# A nanobody against a Mollicutes carrier domain

The site on this carrier domain-containing protein from Mollicutes posed a mixed chemical problem. Its helices displayed leucine, methionine and valine beside acidic side chains, so a binder had to cover greasy surface while offering polar partners to nearby carboxylates.

Target: MAIYNQIVKELKSRGAKGNITKDSEFKSLGLDSLDLMDMVVTLEEKLNIRISDDQLLSLRTIDDLLKVIEELQ

Starting nanobody: QGQLVESGGGLVQPGGSLRLSCADAGSTFSIAIMAWYRQAPGKERELVARIYANGKANYADFVKGRFTISRDNAKSTLYLQMNSLKPEDTAMYYCARIGFTDEGWQQYWGQGTRVTVSA

Computed backbone of the complex, before any changes:
């Protein structure tokens, strides 16, 4: 809920296109690697979490990221 | 492919210092997350430090300010300055590159360089 809205906000602020849903894939959003990395850093800072390399490697969809953040809180 | 080549390992006394280097022949170094991992005999590979493309760095708790990760994007080289080395730092040290590609998040590994801390 609140975390999902935060993720969408960060994606849109970096220029993500289209109707974003939990099933949306990161590679389909029109963002480059630096934009996605910057989003991750920003979320880590705002939520006071650290996303591991293994967790990053698991991410395909917005829902994947949401679940990882929920595990870390 | 991602050709990551670590160097700078060796034998050092407790309290000593080493500087590890990782040369990345790939074209994506400047936009990647870079990391150092280590693996001691019989243990799982564990993160030592990671550094984002923008220069922000994270360290494992056991580092306790003794190691400094850095990167030189112009030379496509990652570094780990290791100070105040302890016998428990003995391990193979691996360079890793993590990037977002058209196949998603991908991780590439070097061959490793051995660090031995012994009296």
């Amino acid at each position: 809920m609140a975390i999902y809205n935060q993720i969408v906000k960060e994606l849109k602020s970096r220029g993500a296109k289209g109707n974003i849903t939990k099933d949306s894939e990161f590679k389909s959003l029109g963002l480059d690697s630096l934009d996605l990395m910057d989003m991750v850093v920003t979320l880590e800072e705002k939520l006071n979490i650290r996303i591991s390399d293994d967790q990053l490697l698991s991410l395909r969809t917005i829902d994947d990221l949401l679940k990882v953040i929920e595990e870390l809180q | 492919q991602g050709q990551l080549v670590e160097s700078g390992g060796g034998l050092v006394q407790p309290g000593g210092s080493l500087r590890l280097s990782c040369a990345d022949a790939g074209s994506t170094f400047s936009i990647a997350i870079m990391a150092w991992y280590r693996q001691a005999p019989g243990k799982e590979r564990e993160l030592v430090a990671r550094i984002y493309a923008n220069g922000k760095a994270n360290y494992a708790d056991f580092v306790k300010g003794r190691f400094t990760i850095s990167r030189d994007n112009a030379k496509s080289t990652l570094y780990l300055q290791m100070n105040s080395l302890k016998p428990e730092d003995t391990a193979m040290y691996y360079c890793a590159r993590i990037g977002f590609t058209d196949e998603g998040w991908q991780q590439y590994w070097g061959q490793g360089t051995r660090v031995t801390v012994s009296a």

All structures here were predicted, and each verdict on binding was computed from them rather than measured. Residues are numbered sequentially along each chain, not by an antibody scheme. Each round altered the template, meaning the best design so far, and was judged against it.

## CDR3 and the hydrophobic surface

Round 1 changed tryptophan 105 to leucine and glutamine 106 to methionine in CDR3. The tryptophan had rested on target Leu56 and Leu57, while the glutamine only grazed Leu57. The variant was predicted to bind far worse and could not be placed reliably. Loss of the broad indole ring was a plausible cause, though this pair could not separate the substitutions.

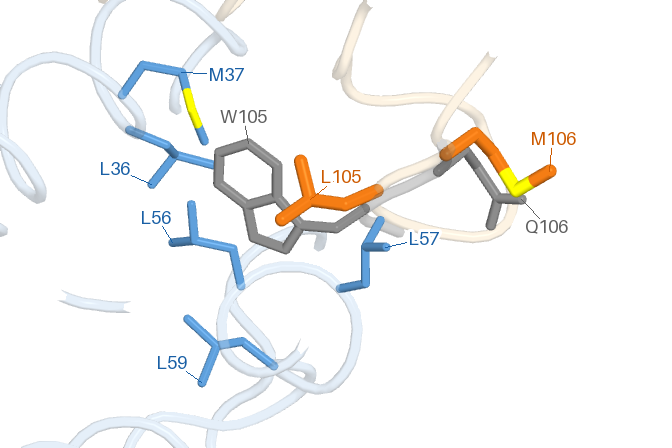
Tryptophan 105 to leucine and glutamine 106 to methionine near target Leu56 and Leu57, with old side chains gray, new ones orange and target residues blue. Dashes in these pictures mark polar contacts in a single prediction; the text goes by what most predictions agree on, which may be fewer bonds.

Round 2 changed phenylalanine 100 to tyrosine, where the CDR3 ring nestled among target Phe26, Lys27, Ser33 and Leu36. Predicted binding was about the same, so the template stayed. Tyrosine kept those neighbors and added hydrogen bonds to the Lys27 backbone and, through its own backbone, to Ser33. These bonds may merely have repaid the cost of shedding water.

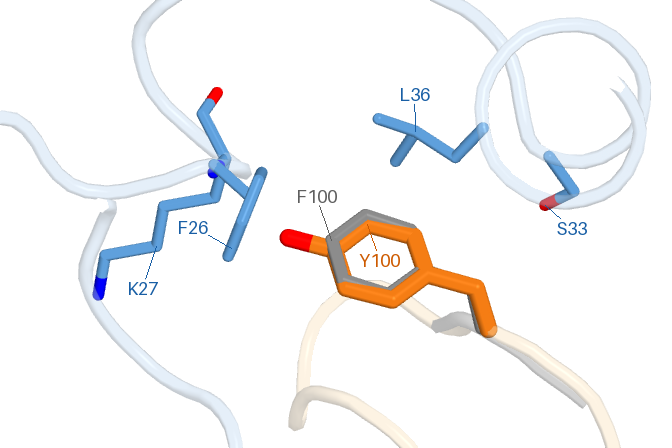
Phenylalanine 100 to tyrosine among target Phe26, Lys27, Ser33 and Leu36.

Round 3 combined phenylalanine 100 to aspartate with asparagine 58 to methionine, at a CDR2 position that lay against target Arg50. This design was predicted to bind far worse. No dependable pose emerged. A carboxylate probably suited the ring's largely nonpolar niche poorly, but the methionine may also have contributed.

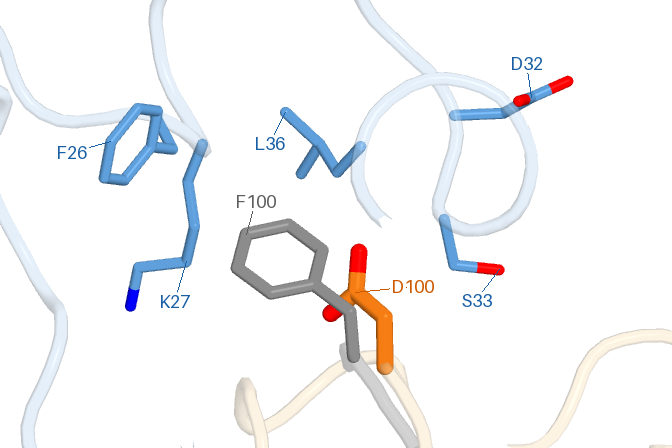
Phenylalanine 100 to aspartate near target Phe26, Asp32 and Leu36.

Round 4 tested tryptophan 105 to leucine alone, replacing the ring that covered target Leu56 and Leu57. Again the nanobody was predicted to bind far worse, with its placement uncertain. This substitution therefore sufficed for a large loss, presumably because leucine could not span the same surface.

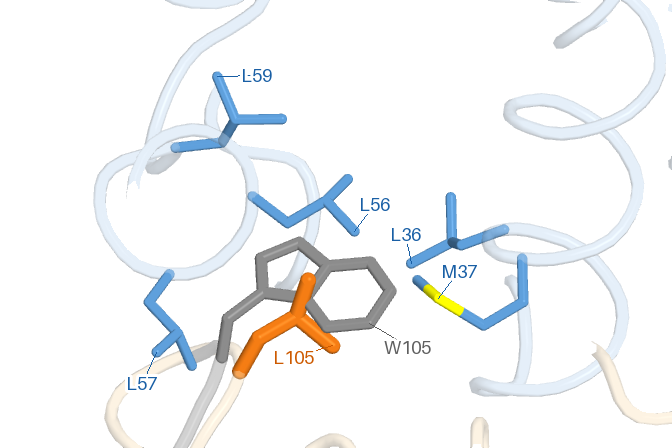
Tryptophan 105 to leucine beside target Leu36, Met37, Leu56 and Leu57.

## Across the three loops

Round 5 changed isoleucine 31 to proline in CDR1, against target Leu34, and phenylalanine 100 to tryptophan, in the niche by target Phe26. The pair was predicted to bind about as well as the template and was not kept. Both new residues retained their predecessors' partners, suggesting that the niche could accept a larger aromatic ring.

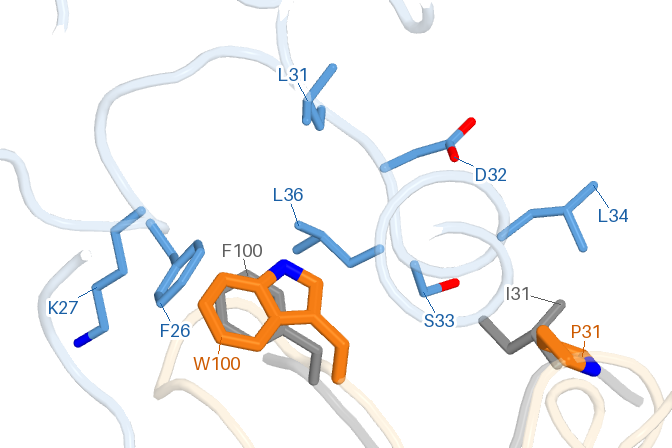
Isoleucine 31 to proline and phenylalanine 100 to tryptophan near target Phe26, Leu34 and Leu36.

Round 6 brought lysine 56 to histidine in CDR2 and glutamine 107 to glutamate in CDR3. The lysine had touched target Val41 and formed a salt bridge with Glu45; the glutamine had leaned on target Leu57. Binding was predicted to be worse, and the model settled on no reliable arrangement. Both substitutions made the binder more negative, a likely handicap on this acidic surface.

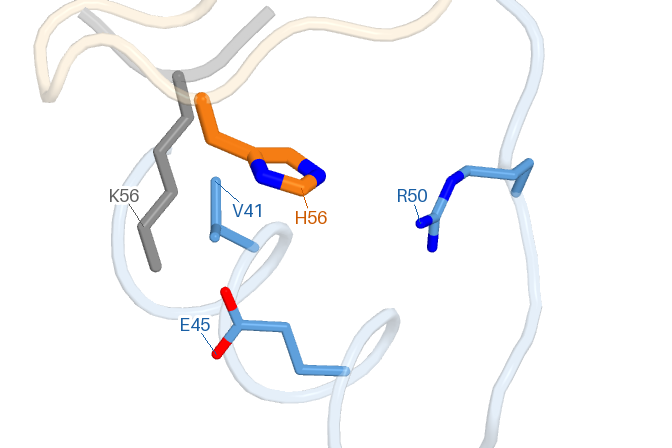
Lysine 56 to histidine near target Val41, Glu45 and Arg50.

Round 7, phenylalanine 100 to glycine, removed the side chain that met target Phe26, Lys27, Ser33 and Leu36. The result was predicted to bind worse and lacked a trustworthy pose. Glycine probably left the niche empty and may have loosened the loop.

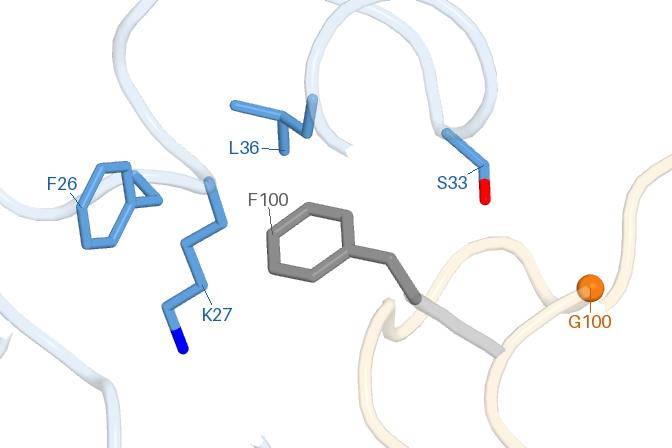
Phenylalanine 100 to glycine, laid onto the earlier design's pose, with target Phe26, Lys27, Ser33 and Leu36.

## CDR2 at the acidic patch, and the CDR1 edge

Round 8 changed the binder's arginine 50 to valine. This CDR2 arginine had made a salt bridge with target Asp53 and a hydrogen bond to the backbone of target Ile51. With valine, the design was predicted to bind far worse, and its position on the target was unresolved. Valine's side chain could supply neither polar interaction, which likely explained the loss.

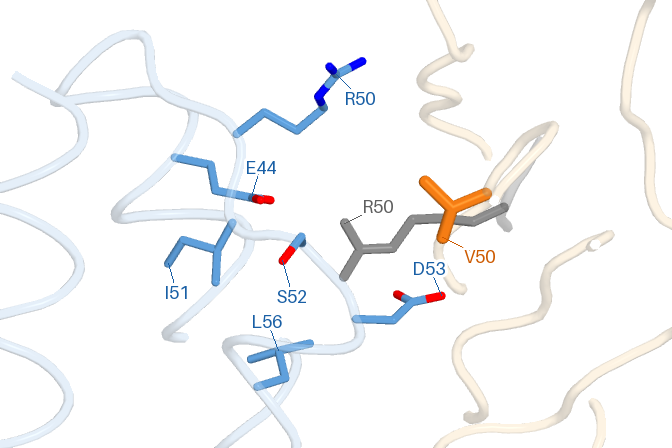
Binder arginine 50 to valine near target Glu44, Ile51 and Asp53.

Round 9 changed isoleucine 31 to threonine at the contact with target Leu34. Predicted binding hardly moved, and the template stood. Threonine only brushed target Ser33, Leu34 and Met37, so close hydrophobic contact here seemed dispensable.

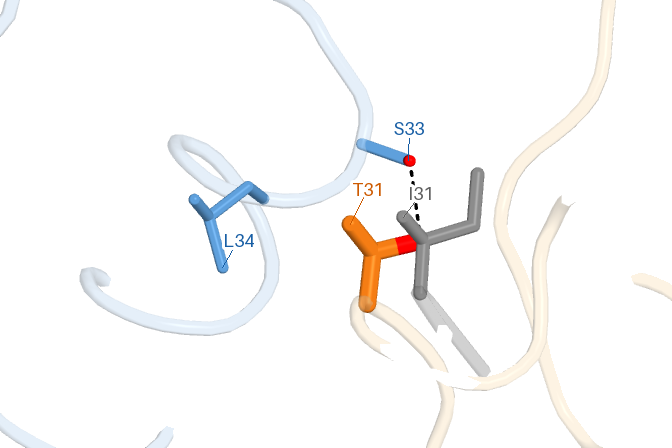
Isoleucine 31 to threonine beside target Ser33 and Leu34.

Round 10 paired arginine 50 to leucine, at the binder's link to target Ile51 and Asp53, with glutamine 107 to asparagine, beside target Leu57. The combination was predicted to bind far worse and yielded no credible complex. Like valine, leucine probably left Asp53 short of a polar partner, although the asparagine's share was unknown.

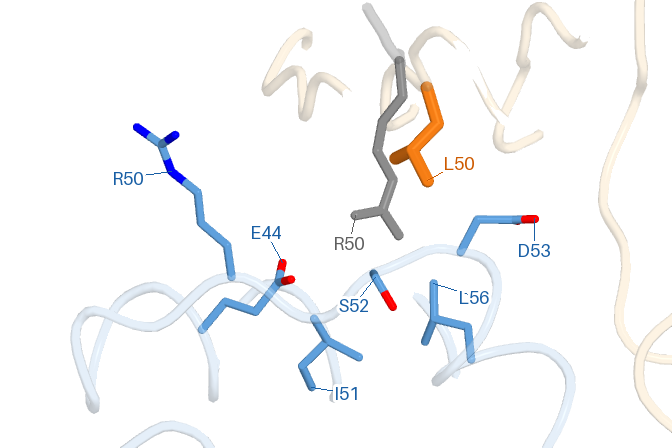
Binder arginine 50 to leucine near target Ile51, Asp53 and Leu56.

Round 11 changed arginine 50 to histidine, again replacing the binder's partner for target Ile51 and Asp53. This variant was predicted to bind better and became the template. Histidine gave up the salt bridge and backbone bond, but lay against Asp53 and hydrogen-bonded to it. Elsewhere, binder Lys56 gained a salt bridge with target Glu44, and the backbone of binder Ile31 bonded to target Ser33. A compact polar partner for Asp53 apparently served better than a long charged one.

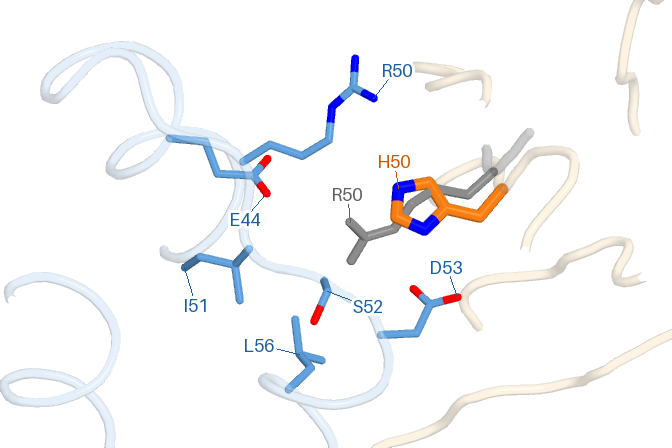
Binder arginine 50 to histidine near target Glu44, Ile51 and Asp53.

## CDR3 around position 99

Round 12 changed glycine 99 to isoleucine, at a CDR3 position with no steady target contact. The design was predicted to bind far better and took over as template. Isoleucine merely skimmed target Ser33, while binder Trp105 gained contact with target Leu36. The contacts did not explain so large a gain; perhaps the branched residue stiffened the loop in a useful shape.

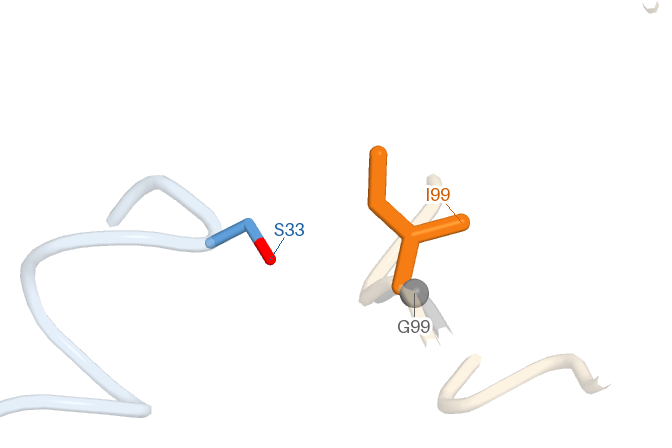
Glycine 99 to isoleucine near target Ser33.

Round 13 changed histidine 50 to arginine and, in CDR3, isoleucine 98 to leucine. Both old residues had touched target Asp53. The pair was predicted to bind worse. Yet arginine bridged to target Glu44 and Asp53 and regained the Ile51 backbone bond, and leucine also reached target Leu56 and Leu57. Meanwhile, binder Trp105 lost target Leu36, and binder Lys56 switched from target Glu44 to Glu45. The outcome fitted the earlier preference for histidine, though leucine's effect was not isolated.

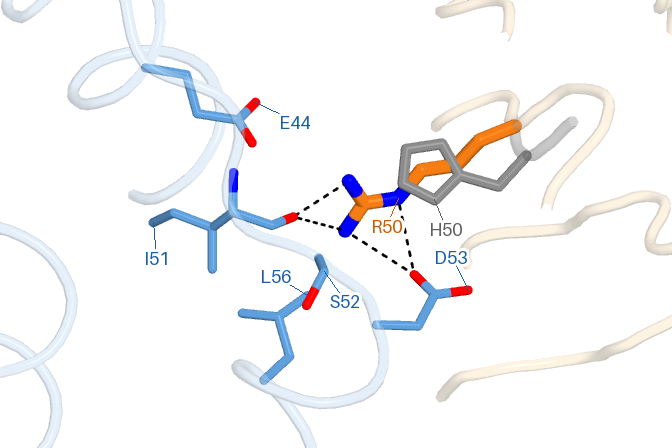
Binder histidine 50 to arginine near target Glu44, Ile51 and Asp53.

Round 14 changed isoleucine 99 to phenylalanine, in glancing contact with target Ser33, and phenylalanine 100 to serine, in the niche by target Phe26. Predicted binding was far worse. Phe99 still only grazed the target, and Ser100 held on to target Ser33 but lost Phe26, Lys27 and Leu36. The vacated niche was the likelier cause, given round 7, but Phe99 could not be cleared.

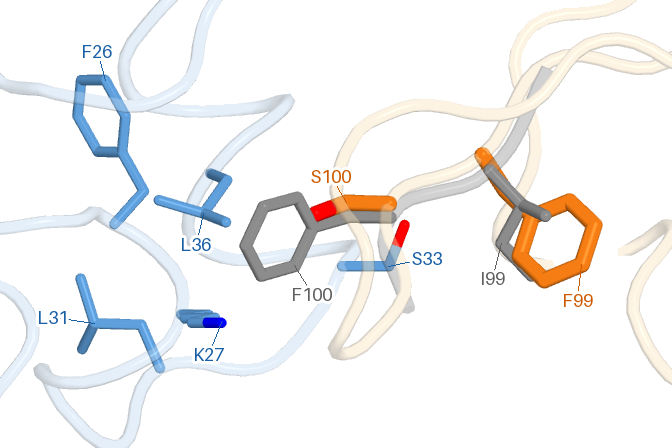
Isoleucine 99 to phenylalanine and phenylalanine 100 to serine near target Phe26, Lys27, Ser33 and Leu36.

## The flanks of the interface

Round 15 changed tyrosine 52 to phenylalanine in CDR2. The tyrosine had covered target Met37 and Val41 and hydrogen-bonded to Glu44. The variant was predicted to bind about equally well and was not adopted. Phenylalanine lost the bond, kept both nonpolar contacts and added target Val40, suggesting that the hydroxyl was dispensable or its loss offset.

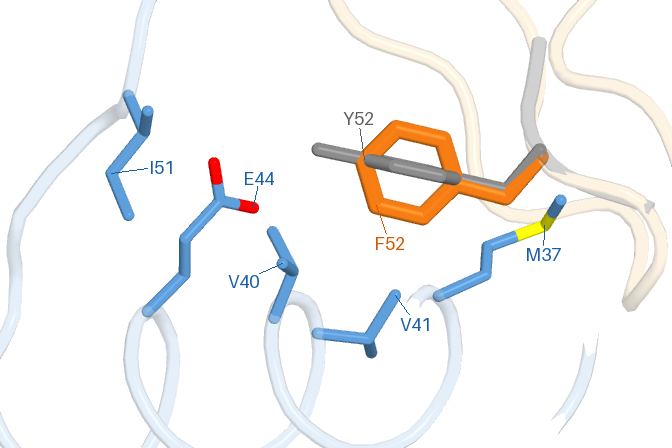
Tyrosine 52 to phenylalanine beside target Met37, Val40, Val41 and Glu44.

Round 16 changed isoleucine 31 to histidine and glutamine 107 to arginine. The isoleucine had touched target Leu34 and bonded through its backbone to Ser33, while the glutamine had lain against target Leu57. Predicted to bind better, this design became the template. Histidine preserved both contacts, and arginine kept Leu57 while adding a salt bridge to target Asp54. That charge pair offered a plausible reason, though neither substitution was tested alone.

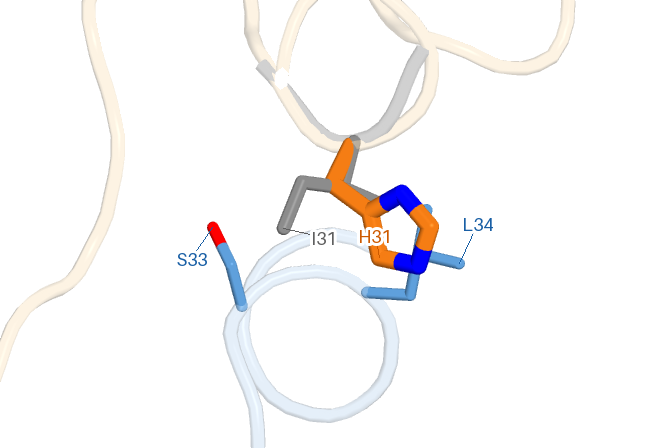
Isoleucine 31 to histidine beside target Ser33 and Leu34.

## The whole interface

The best design came from round 16 and was predicted to bind far better than the start. It carried isoleucine 31 to histidine, arginine 50 to histidine, glycine 99 to isoleucine and glutamine 107 to arginine.

Final nanobody: QGQLVESGGGLVQPGGSLRLSCADAGSTFSHAIMAWYRQAPGKERELVAHIYANGKANYADFVKGRFTISRDNAKSTLYLQMNSLKPEDTAMYYCARIIFTDEGWQRYWGQGTRVTVSA

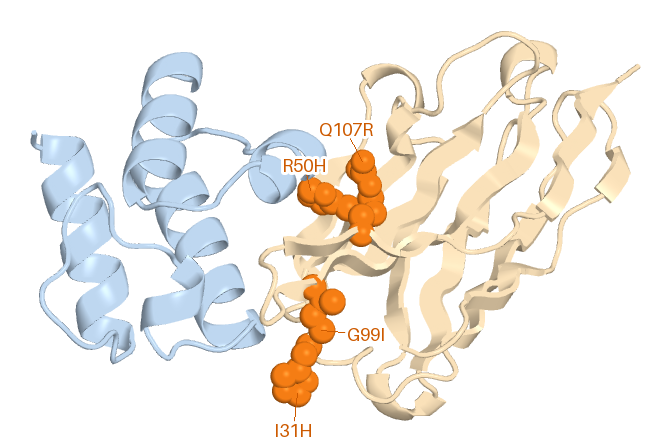
The final complex, with the target pale blue, the binder pale orange and side chains that differ from the start as orange spheres.

The predictions favored two aromatic anchors in CDR3: tryptophan at 105 over target Leu56 and Leu57, and phenylalanine, tyrosine or tryptophan at 100 beside target Phe26. They preferred isoleucine to glycine at binder position 99, and at 50 a polar partner for target Asp53, histidine above arginine. Binder position 52 accepted either ring tested, and 31 tolerated varied side chains. Positive residues at binder positions 56 and 107 appeared to suit the target's carboxylates, although that evidence came from paired substitutions. The predictions argued against shrinking either anchor, putting an aliphatic residue at binder position 50 and, more tentatively, adding negative charge.